# Designing a minibinder for a bacterial CENP-V/GFA domain-containing protein

The target is a bacterial CENP-V/GFA domain-containing protein.

Target sequence: MNHSLEGSCQCGEVHYQIKGEPLVLYRCHCTECQKQSGSGFGMSMWVRNDDFKILRGSLKHFQRTADSGGKMECFFCGNCGVRIYHKTLNKKRDYIVLKPGTLHNTQALQPTADIWLKSKQAWFVPPDETDHFEGPPDFKEFLET

Starting binder sequence: SRRERLMYLLLAEVDFMTPEEYKKAADLLMSQLSEKQQAKVIKKAKENDDDRFLTMSIIMKVLIAIKQ

Computed backbone of the complex, before any changes:
């Protein structure tokens, strides 16, 4: 059932709420996600637009272009720099990609996939229970499941 | 379901594909549908201005429903 979770930036100026079940939660080990997070990987939680709400404060944003040419807006707190979410520039996308480490309670987070494992940091051993991909997932894998 | 989660992981890639990569992927998935199902997908896709994300979402959702 729908329950509400809250999160915030590091300085406390921006607060948000999500509700319902996320569409997917995964780790990305590509070098851009390592750079964005300043860590071993990035985590991404897809949440429908209607399930995401800024409760207070406002975010700054910048645009980035992925190596493939895809464009996205990346939203962060202008005071403390914490990235909260990103979204594609296409208005026909009904989801945002939340950075779930900004949730107030992160203990229950259970990623279901690890992508771009070929560039993971050497120390990291992906859990057996996640779906593992050396690069991006392949459409043939969808047909084979 | 696992297939639904994989669908969303794949949809994350759709906007970053070249037109050739997208066409190859869409053709592969469409080939798994009956002519009647393909016609419904084409109609829906046109209603959405042939948006690649929405089109692939429709195709994959039909495929998920078939395997239930």
């Amino acid at each position: 059932m729908n329950h509400s979770l809250e999160g915030s930036c590091q300085c406390g100026e921006v607060h948000y709420q999500i509700k319902g079940e996320p569409l997917v939660l995964y780790r990305c080990h590509c070098t851009e996600c390592q750079k964005q997070s300043g860590s071993g990987f990035g985590m991404s939680m897809w949440v429908r637009n209607d399930d995401f709400k800024i409760l207070r404060g406002s975010l700054k944003h910048f645009q980035r272009t992925a190596d493939s040419g895809g464009k996205m807006e990346c939203f962060f707190c202008g005071n403390c720099g914490v990235r909260i979410y990103h979204k594609t520039l296409n208005k026909k996308r009904d989801y945002i990609v939340l950075k779930p480490g900004t949730l107030h309670n992160t203990q229950a987070l259970q990623p279901t996939a690890d992508i771009w494992l070929k560039s993971k940091q050497a120390w990291f051993v992906p859990p057996d229970e996640t779906d593992h991909f050396e690069g991006p997932p392949d459409f043939k894998e969808f047909l084979e499941t | 379901s696992r297939r639904e989660r994989l669908m969303y992981l794949l949809l994350a890639e759709v906007d970053f594909m070249t037109p050739e990569e997208y066409k190859k992927a869409a053709d592969l998935l469409m080939s798994q549908l009956s002519e009647k199902q393909q016609a419904k997908v084409i109609k829906k896709a046109k209603e959405n201005d042939d948006d690649r994300f929405l089109t692939m979402s429709i195709i994959m959702k039909v495929l998920i429903a078939i395997k239930q």

All structures and binding effects described here are inferred by computation, and none has been observed experimentally.

## 1. What does Ala25Trp do in the binder's second helix?

Predicted binding is essentially unchanged. Alanine already touches the target's Phe139, and the much larger tryptophan keeps that contact while reaching the target's Lys140. There appears to be room for the ring but little reward for it, so the starting design remains the current lead.

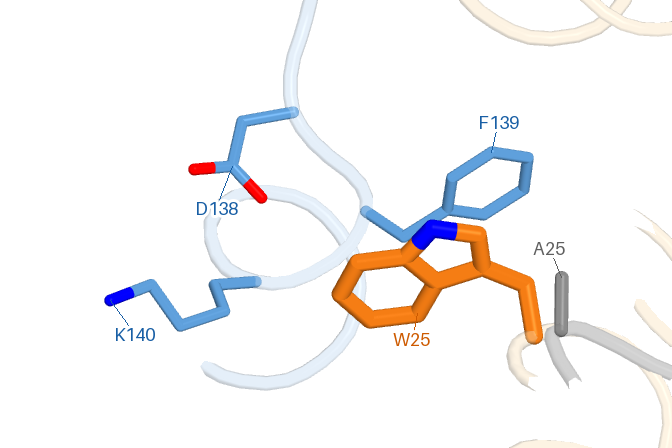
Ala25Trp is shown near the target's Asp138, Phe139 and Lys140, with the old side chain gray, the new one orange and target residues blue. Throughout, dashed lines are the polar contacts of just the one model drawn; the text follows the consensus of the predictions, so the two can differ.

## 2. How does Phe16Leu fare at the end of the first helix?

The calculation has no real preference. Phenylalanine lies against the target's Ala66, Gly70 and Met72, and its backbone hydrogen-bonds to Ser68. Leucine only grazes Ala66 and Ser68, while the binder's Asp15 picks up a backbone hydrogen bond to Ser68. That may compensate, or the ring may simply contribute little. The lead keeps Phe16.

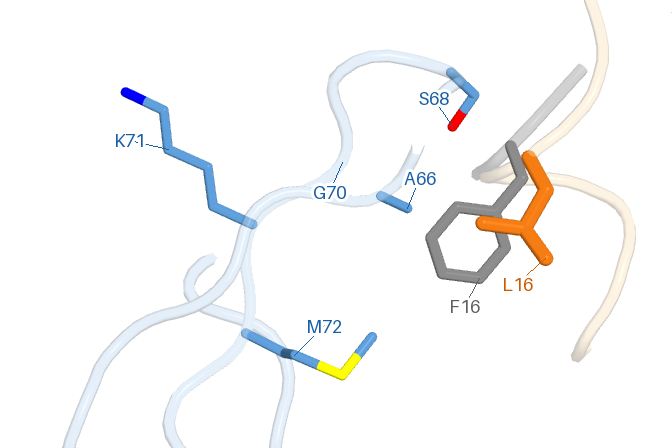
Phe16Leu is shown with the target's Ala66, Ser68, Gly70, Lys71 and Met72.

## 3. What follows from Ile64Pro in the binder's C-terminal loop?

Predicted binding improves, and this design becomes the current lead. Isoleucine rests on the target's Phe142, whereas proline merely brushes Thr145. Elsewhere, the binder's Leu28, Leu63 and Ile66 gain contacts with the target's Lys140, Leu143 and Glu144, respectively, while a few others lapse, including the binder's Leu29 with the target's Phe139.

Proline restricts the backbone, so it may help by shaping the loop and settling its neighbors against the target's C-terminal helix.

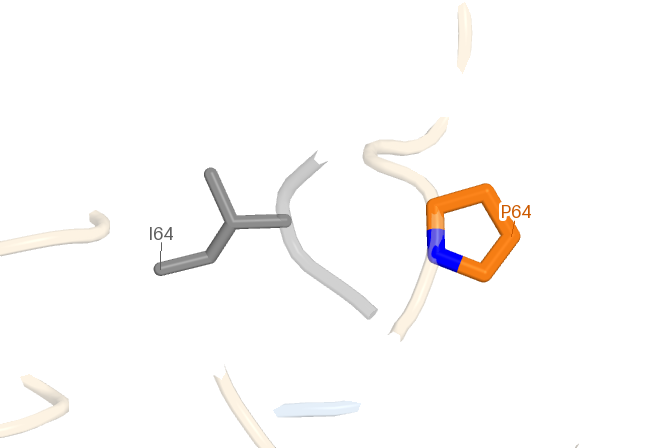
Ile64Pro is shown with the old binder laid onto the new pose and no target residue near enough to draw.

## 4. Where does Met60Leu, in the fourth helix, leave the design?

It is strongly disfavored by the calculation. Both side chains touch the target's Phe142, so the direct contact does not explain the drop. However, the binder's Leu28 loses the target's Lys140 and Leu143, and its Arg3 loses a hydrogen bond to the backbone of the target's Thr145. Branched leucine may fit less easily than flexible methionine and disturb the surrounding packing. Met60 stays.

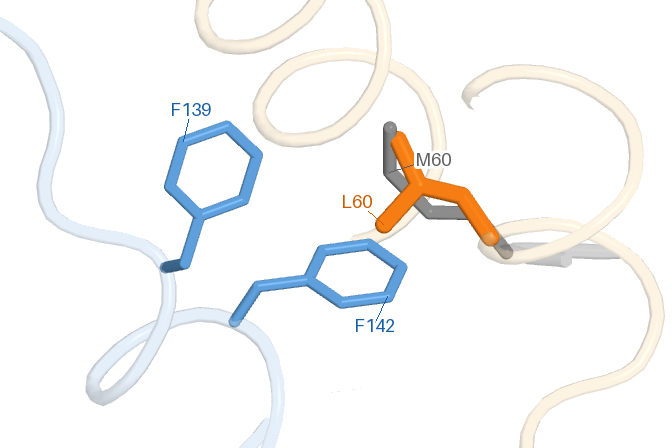
Met60Leu is shown beside the target's Phe139 and Phe142.

## 5. What happens with Leu9Tyr in the middle of the first helix?

Predicted binding is sharply reduced. Leucine sits in a largely hydrophobic patch formed by the target's Tyr26, Ala113, Ile115, Phe133 and Pro137. Tyrosine loses Ile115 but reaches Val24 and forms hydrogen bonds with Thr112 and Asp131. Meanwhile, the binder's Tyr8 loses its hydrogen bond to the target's Arg48.

New hydrogen bonds can look attractive, but burying polar groups costs them their bonds to water, and the bulkier ring may shift the helix. The lead retains leucine.

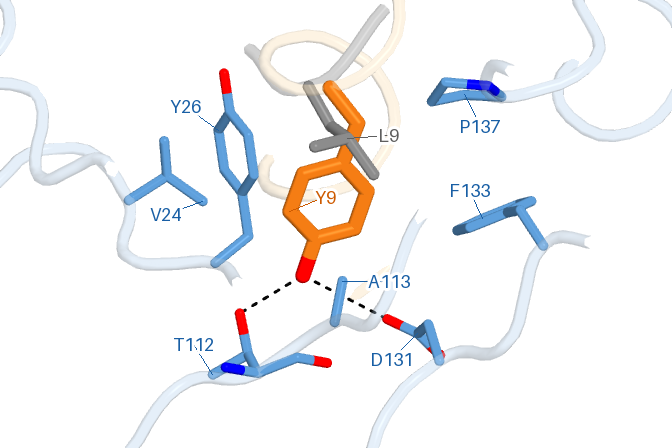
Leu9Tyr is shown among the target's Val24, Tyr26, Thr112, Ala113, Asp131, Phe133 and Pro137.

## 6. What is the effect of Asp15Lys, a charge reversal in the first helix?

The calculation disfavors it heavily, and the mutation is dropped. Aspartate touches the target's Thr88 and forms a salt bridge with Arg93. With lysine, the binder cannot be placed reliably, so its new contacts are unknown. A plausible cause is that a positive charge beside Arg93 turns attraction into repulsion.

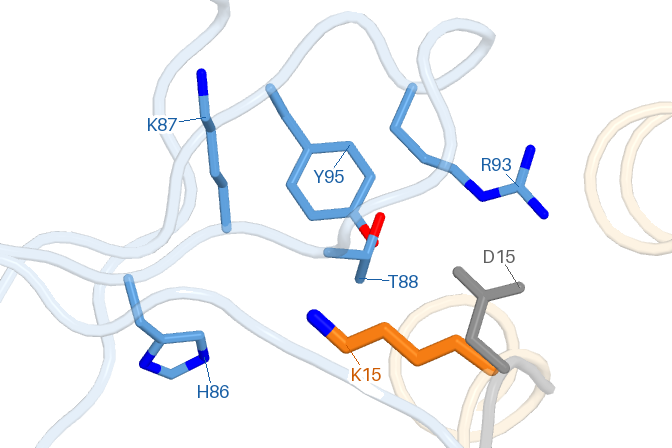
Asp15Lys is laid onto the earlier design's pose near the target's His86, Lys87, Thr88, Arg93 and Tyr95.

## 7. How does the first helix respond to Leu10Val?

Predicted binding falls steeply. Leucine spans the target's Pro137, Asp138, Phe139 and Phe142, while the shorter valine reaches only Phe139. The binder's Arg3 also loses its hold on the target's Thr145. Being hydrophobic seems insufficient here without leucine's reach, and valine is generally less comfortable in a helix. Leu10 is kept.

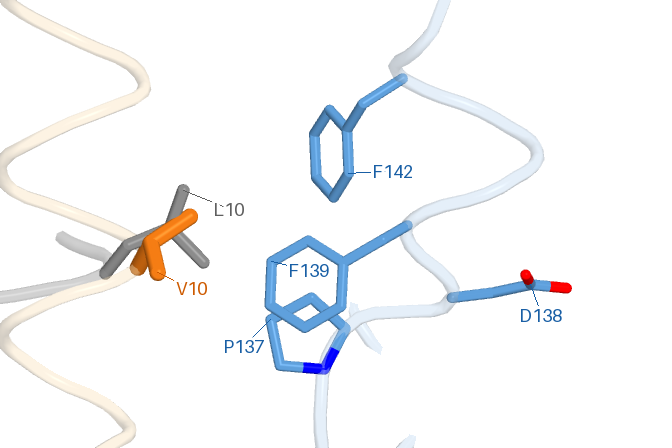
Leu10Val is shown with the target's Pro137, Asp138, Phe139 and Phe142.

## 8. What comes of Leu28Gly in the second helix?

This design is markedly disfavored by the calculation and is set aside. Leucine lies against the target's Lys140 and Leu143, but glycine makes no lasting contact. The binder's Ile66 also loses its backbone hydrogen bond with the target's Thr145. Removing the side chain probably spoils a close hydrophobic fit, and glycine's flexibility may loosen the helix.

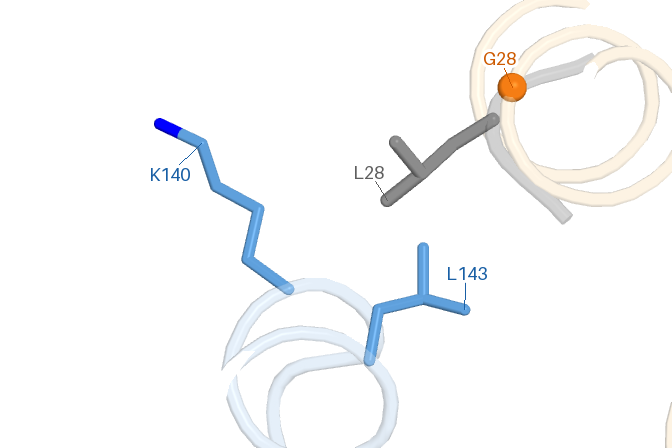
Leu28Gly is shown next to the target's Lys140 and Leu143.

## 9. What about Gln32Asn, further along the second helix?

The calculation favors it, making this the current lead, with Pro64 carried along. Asparagine has the same amide group as glutamine on a chain one carbon shorter. Both touch the target's Leu143, and nothing else visibly changes at the interface, so the contacts leave the gain unexplained.

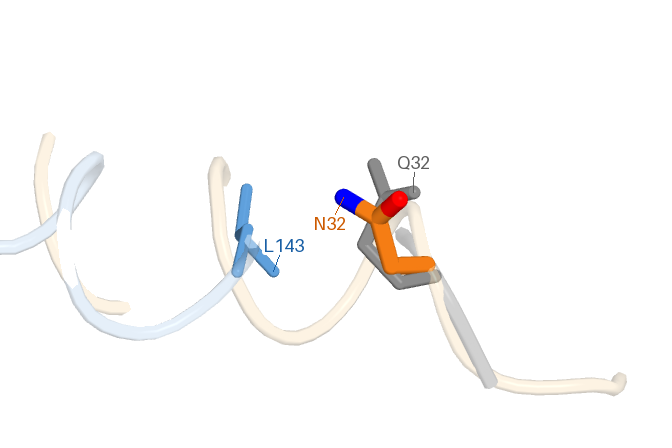
Gln32Asn is shown beside the target's Leu143.

## 10. How does Met60Leu behave with Asn32 in place?

Predicted binding is again greatly reduced, and methionine stays. Leucine still touches the target's Phe142, but this time the changes appear along the first helix. The binder's Leu9 trades the target's Ile115 and Phe133 for Val24, and its Leu6 shifts from the target's Glu141 to Asp131 and Phe133. A poor result in both backgrounds suggests that methionine's shape matters, although the exact cause is uncertain.

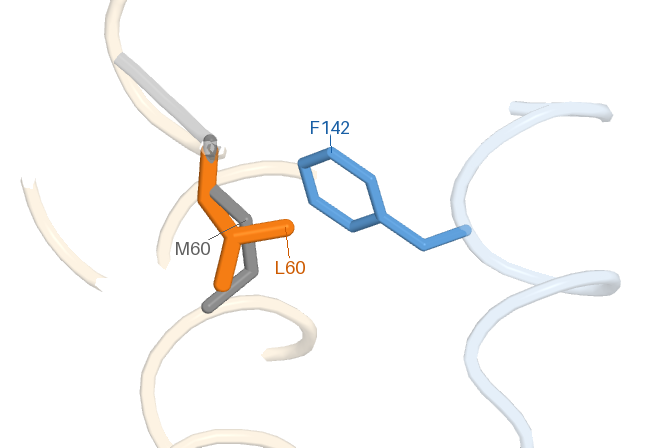
Met60Leu is shown with the target's Phe142.

## 11. What does Met7Lys bring to the first helix?

It brings a large reduction in predicted binding and is not adopted. Methionine only skims the target's Phe142, and lysine keeps no consistent contact with the target. So small a direct loss hardly explains the result, but the binder's Tyr8 and Asn48 also lose hydrogen bonds to the target's Arg48 and Lys92, respectively. Methionine may support the binder's own packing in a way that charged lysine cannot.

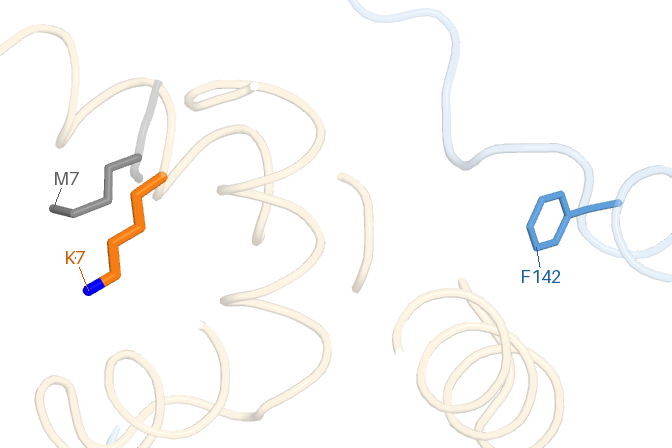
Met7Lys is shown near the target's Phe142.

## 12. How does Phe53Asn play out in the fourth helix?

The calculation strongly disfavors the mutation. Phenylalanine nestles against the target's Trp46, Arg93 and Tyr95. Asparagine still touches Arg93 and hydrogen-bonds to Tyr95, but it loses Trp46. A small amide probably cannot replace a broad ring among these aromatic and arginine side chains, even with a new hydrogen bond. The lead keeps Phe53.

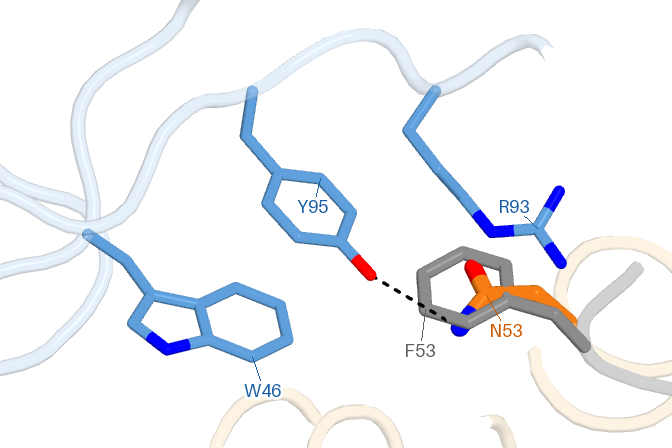
Phe53Asn is shown among the target's Trp46, Arg93 and Tyr95.

## 13. What changes with Val14Ile in the first helix?

Predicted binding stays about level. Both of these branched, hydrophobic residues touch the target's Phe139. The binder's Met60 gains a contact with that same ring, while its Asn48 loses a backbone hydrogen bond to the target's Lys92. The extra carbon seems to be accommodated without benefit, and valine remains.

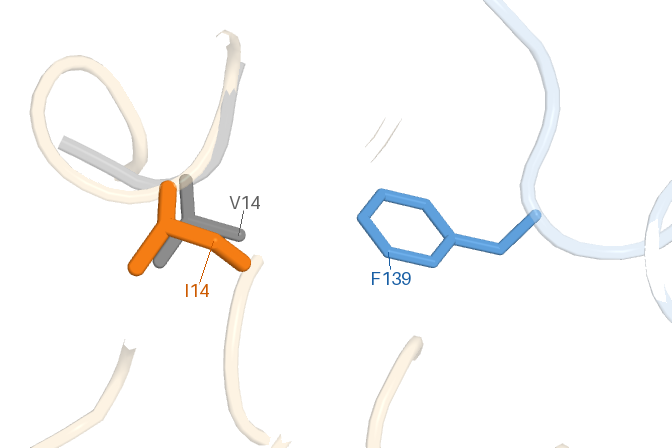
Val14Ile is shown beside the target's Phe139.

## 14. What does the calculation make of Arg5Lys, early in the first helix?

It rates the two designs about equally, so the lead is unchanged. Arginine leans on the target's Thr112, whereas lysine touches Val24 and hydrogen-bonds to the backbone of Pro22. Both are long and positively charged, and the new contacts may simply stand in for the old.

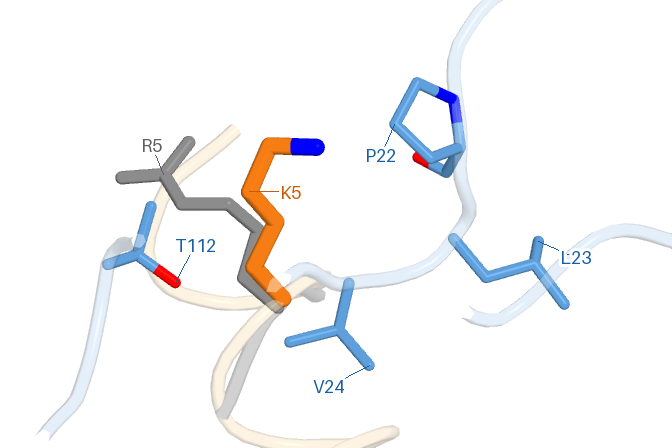
Arg5Lys is shown with the target's Pro22, Leu23, Val24 and Thr112.

## 15. What results from Arg2Asn near the binder's N-terminus?

Predicted binding is much reduced. Arginine forms salt bridges with the target's Asp131 and Glu141, while the short, neutral asparagine has no stable partner on the target. This acidic patch appears to call for both reach and positive charge, so Arg2 is retained.

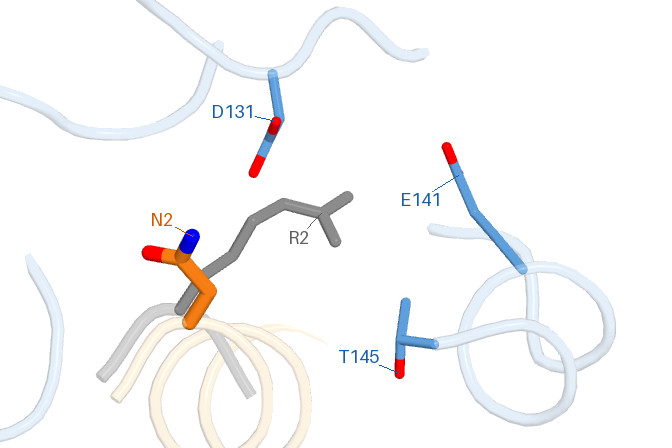
Arg2Asn is shown near the target's Asp131, Glu141 and Thr145.

## 16. How does Phe16Leu fare alongside Pro64 and Asn32?

Once more, predicted binding is effectively unchanged. Phenylalanine now touches the target's Ala66 and Met72, and leucine gives up those contacts but forms a backbone hydrogen bond with Ser68. Similar results in both backgrounds suggest that the ring is dispensable, though with no gain from replacing it, Phe16 stays.

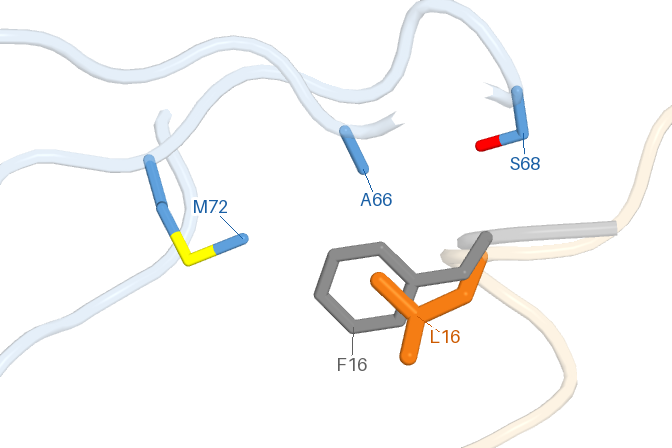
Phe16Leu is shown with the target's Ala66, Ser68 and Met72.

## 17. What does Leu28Trp do in the second helix?

It is heavily disfavored by the calculation and is not kept. Leucine fits against the target's Lys140 and Leu143, but with tryptophan no trustworthy binding arrangement emerges. The large ring may crowd the target's C-terminal helix. Since glycine also fares badly here, the position seems to prefer a medium-sized hydrophobic side chain.

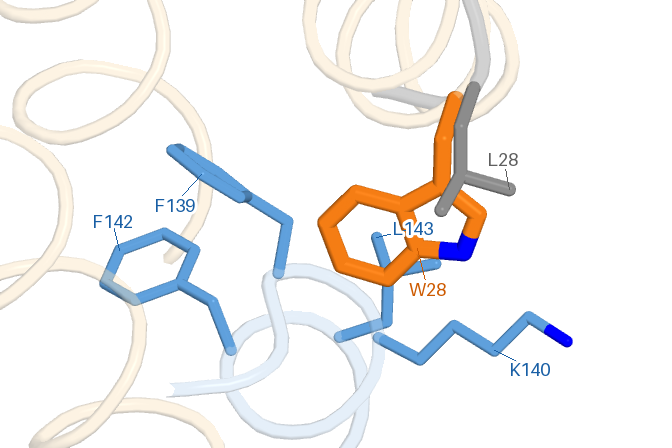
Leu28Trp is laid onto the earlier design's pose beside the target's Phe139, Lys140, Phe142 and Leu143.

## The final design and what the predictions favor

The best design overall is design 9, which carries Ile64Pro and Gln32Asn. Its predicted binding is greatly improved over the start, and its interface is modelled with confidence.

Final binder sequence: SRRERLMYLLLAEVDFMTPEEYKKAADLLMSNLSEKQQAKVIKKAKENDDDRFLTMSIIMKVLPAIKQ

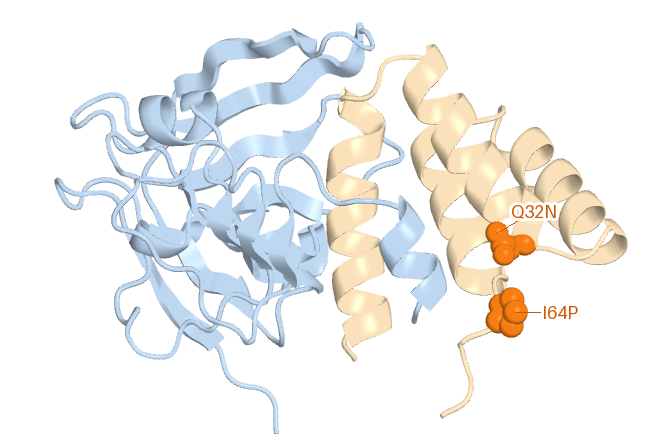
The final complex is shown with the target pale blue, the binder pale orange and the side chains that differ from the start as orange spheres.

The predictions favor well-fitted hydrophobic side chains around the target's Phe139, Phe142 and Leu143, supplied by the binder's Leu10, Leu28 and Met60. They also favor leucine at binder position 9, facing the target's Tyr26, Ile115 and Phe133, and an aromatic ring at position 53, against the target's Trp46, Arg93 and Tyr95. Methionine is preferred to lysine at position 7, perhaps as internal support.

Charges are best matched to the target, with the binder's Arg2 facing Asp131 and Glu141, and its Asp15 facing Arg93. Proline at binder position 64 and asparagine at 32 are favored despite adding no direct contact of note, while positions 5, 14, 16 and 25 tolerate the substitutions tried.

The calculations argue against shrinking the binder's Leu10 or Leu28, putting large rings at positions 9 or 28, replacing Met60 with leucine, or removing the charge at 2 or reversing it at 15. They also discourage trading a good hydrophobic fit for new hydrogen bonds, which comes with much weaker predicted binding at both positions 9 and 53.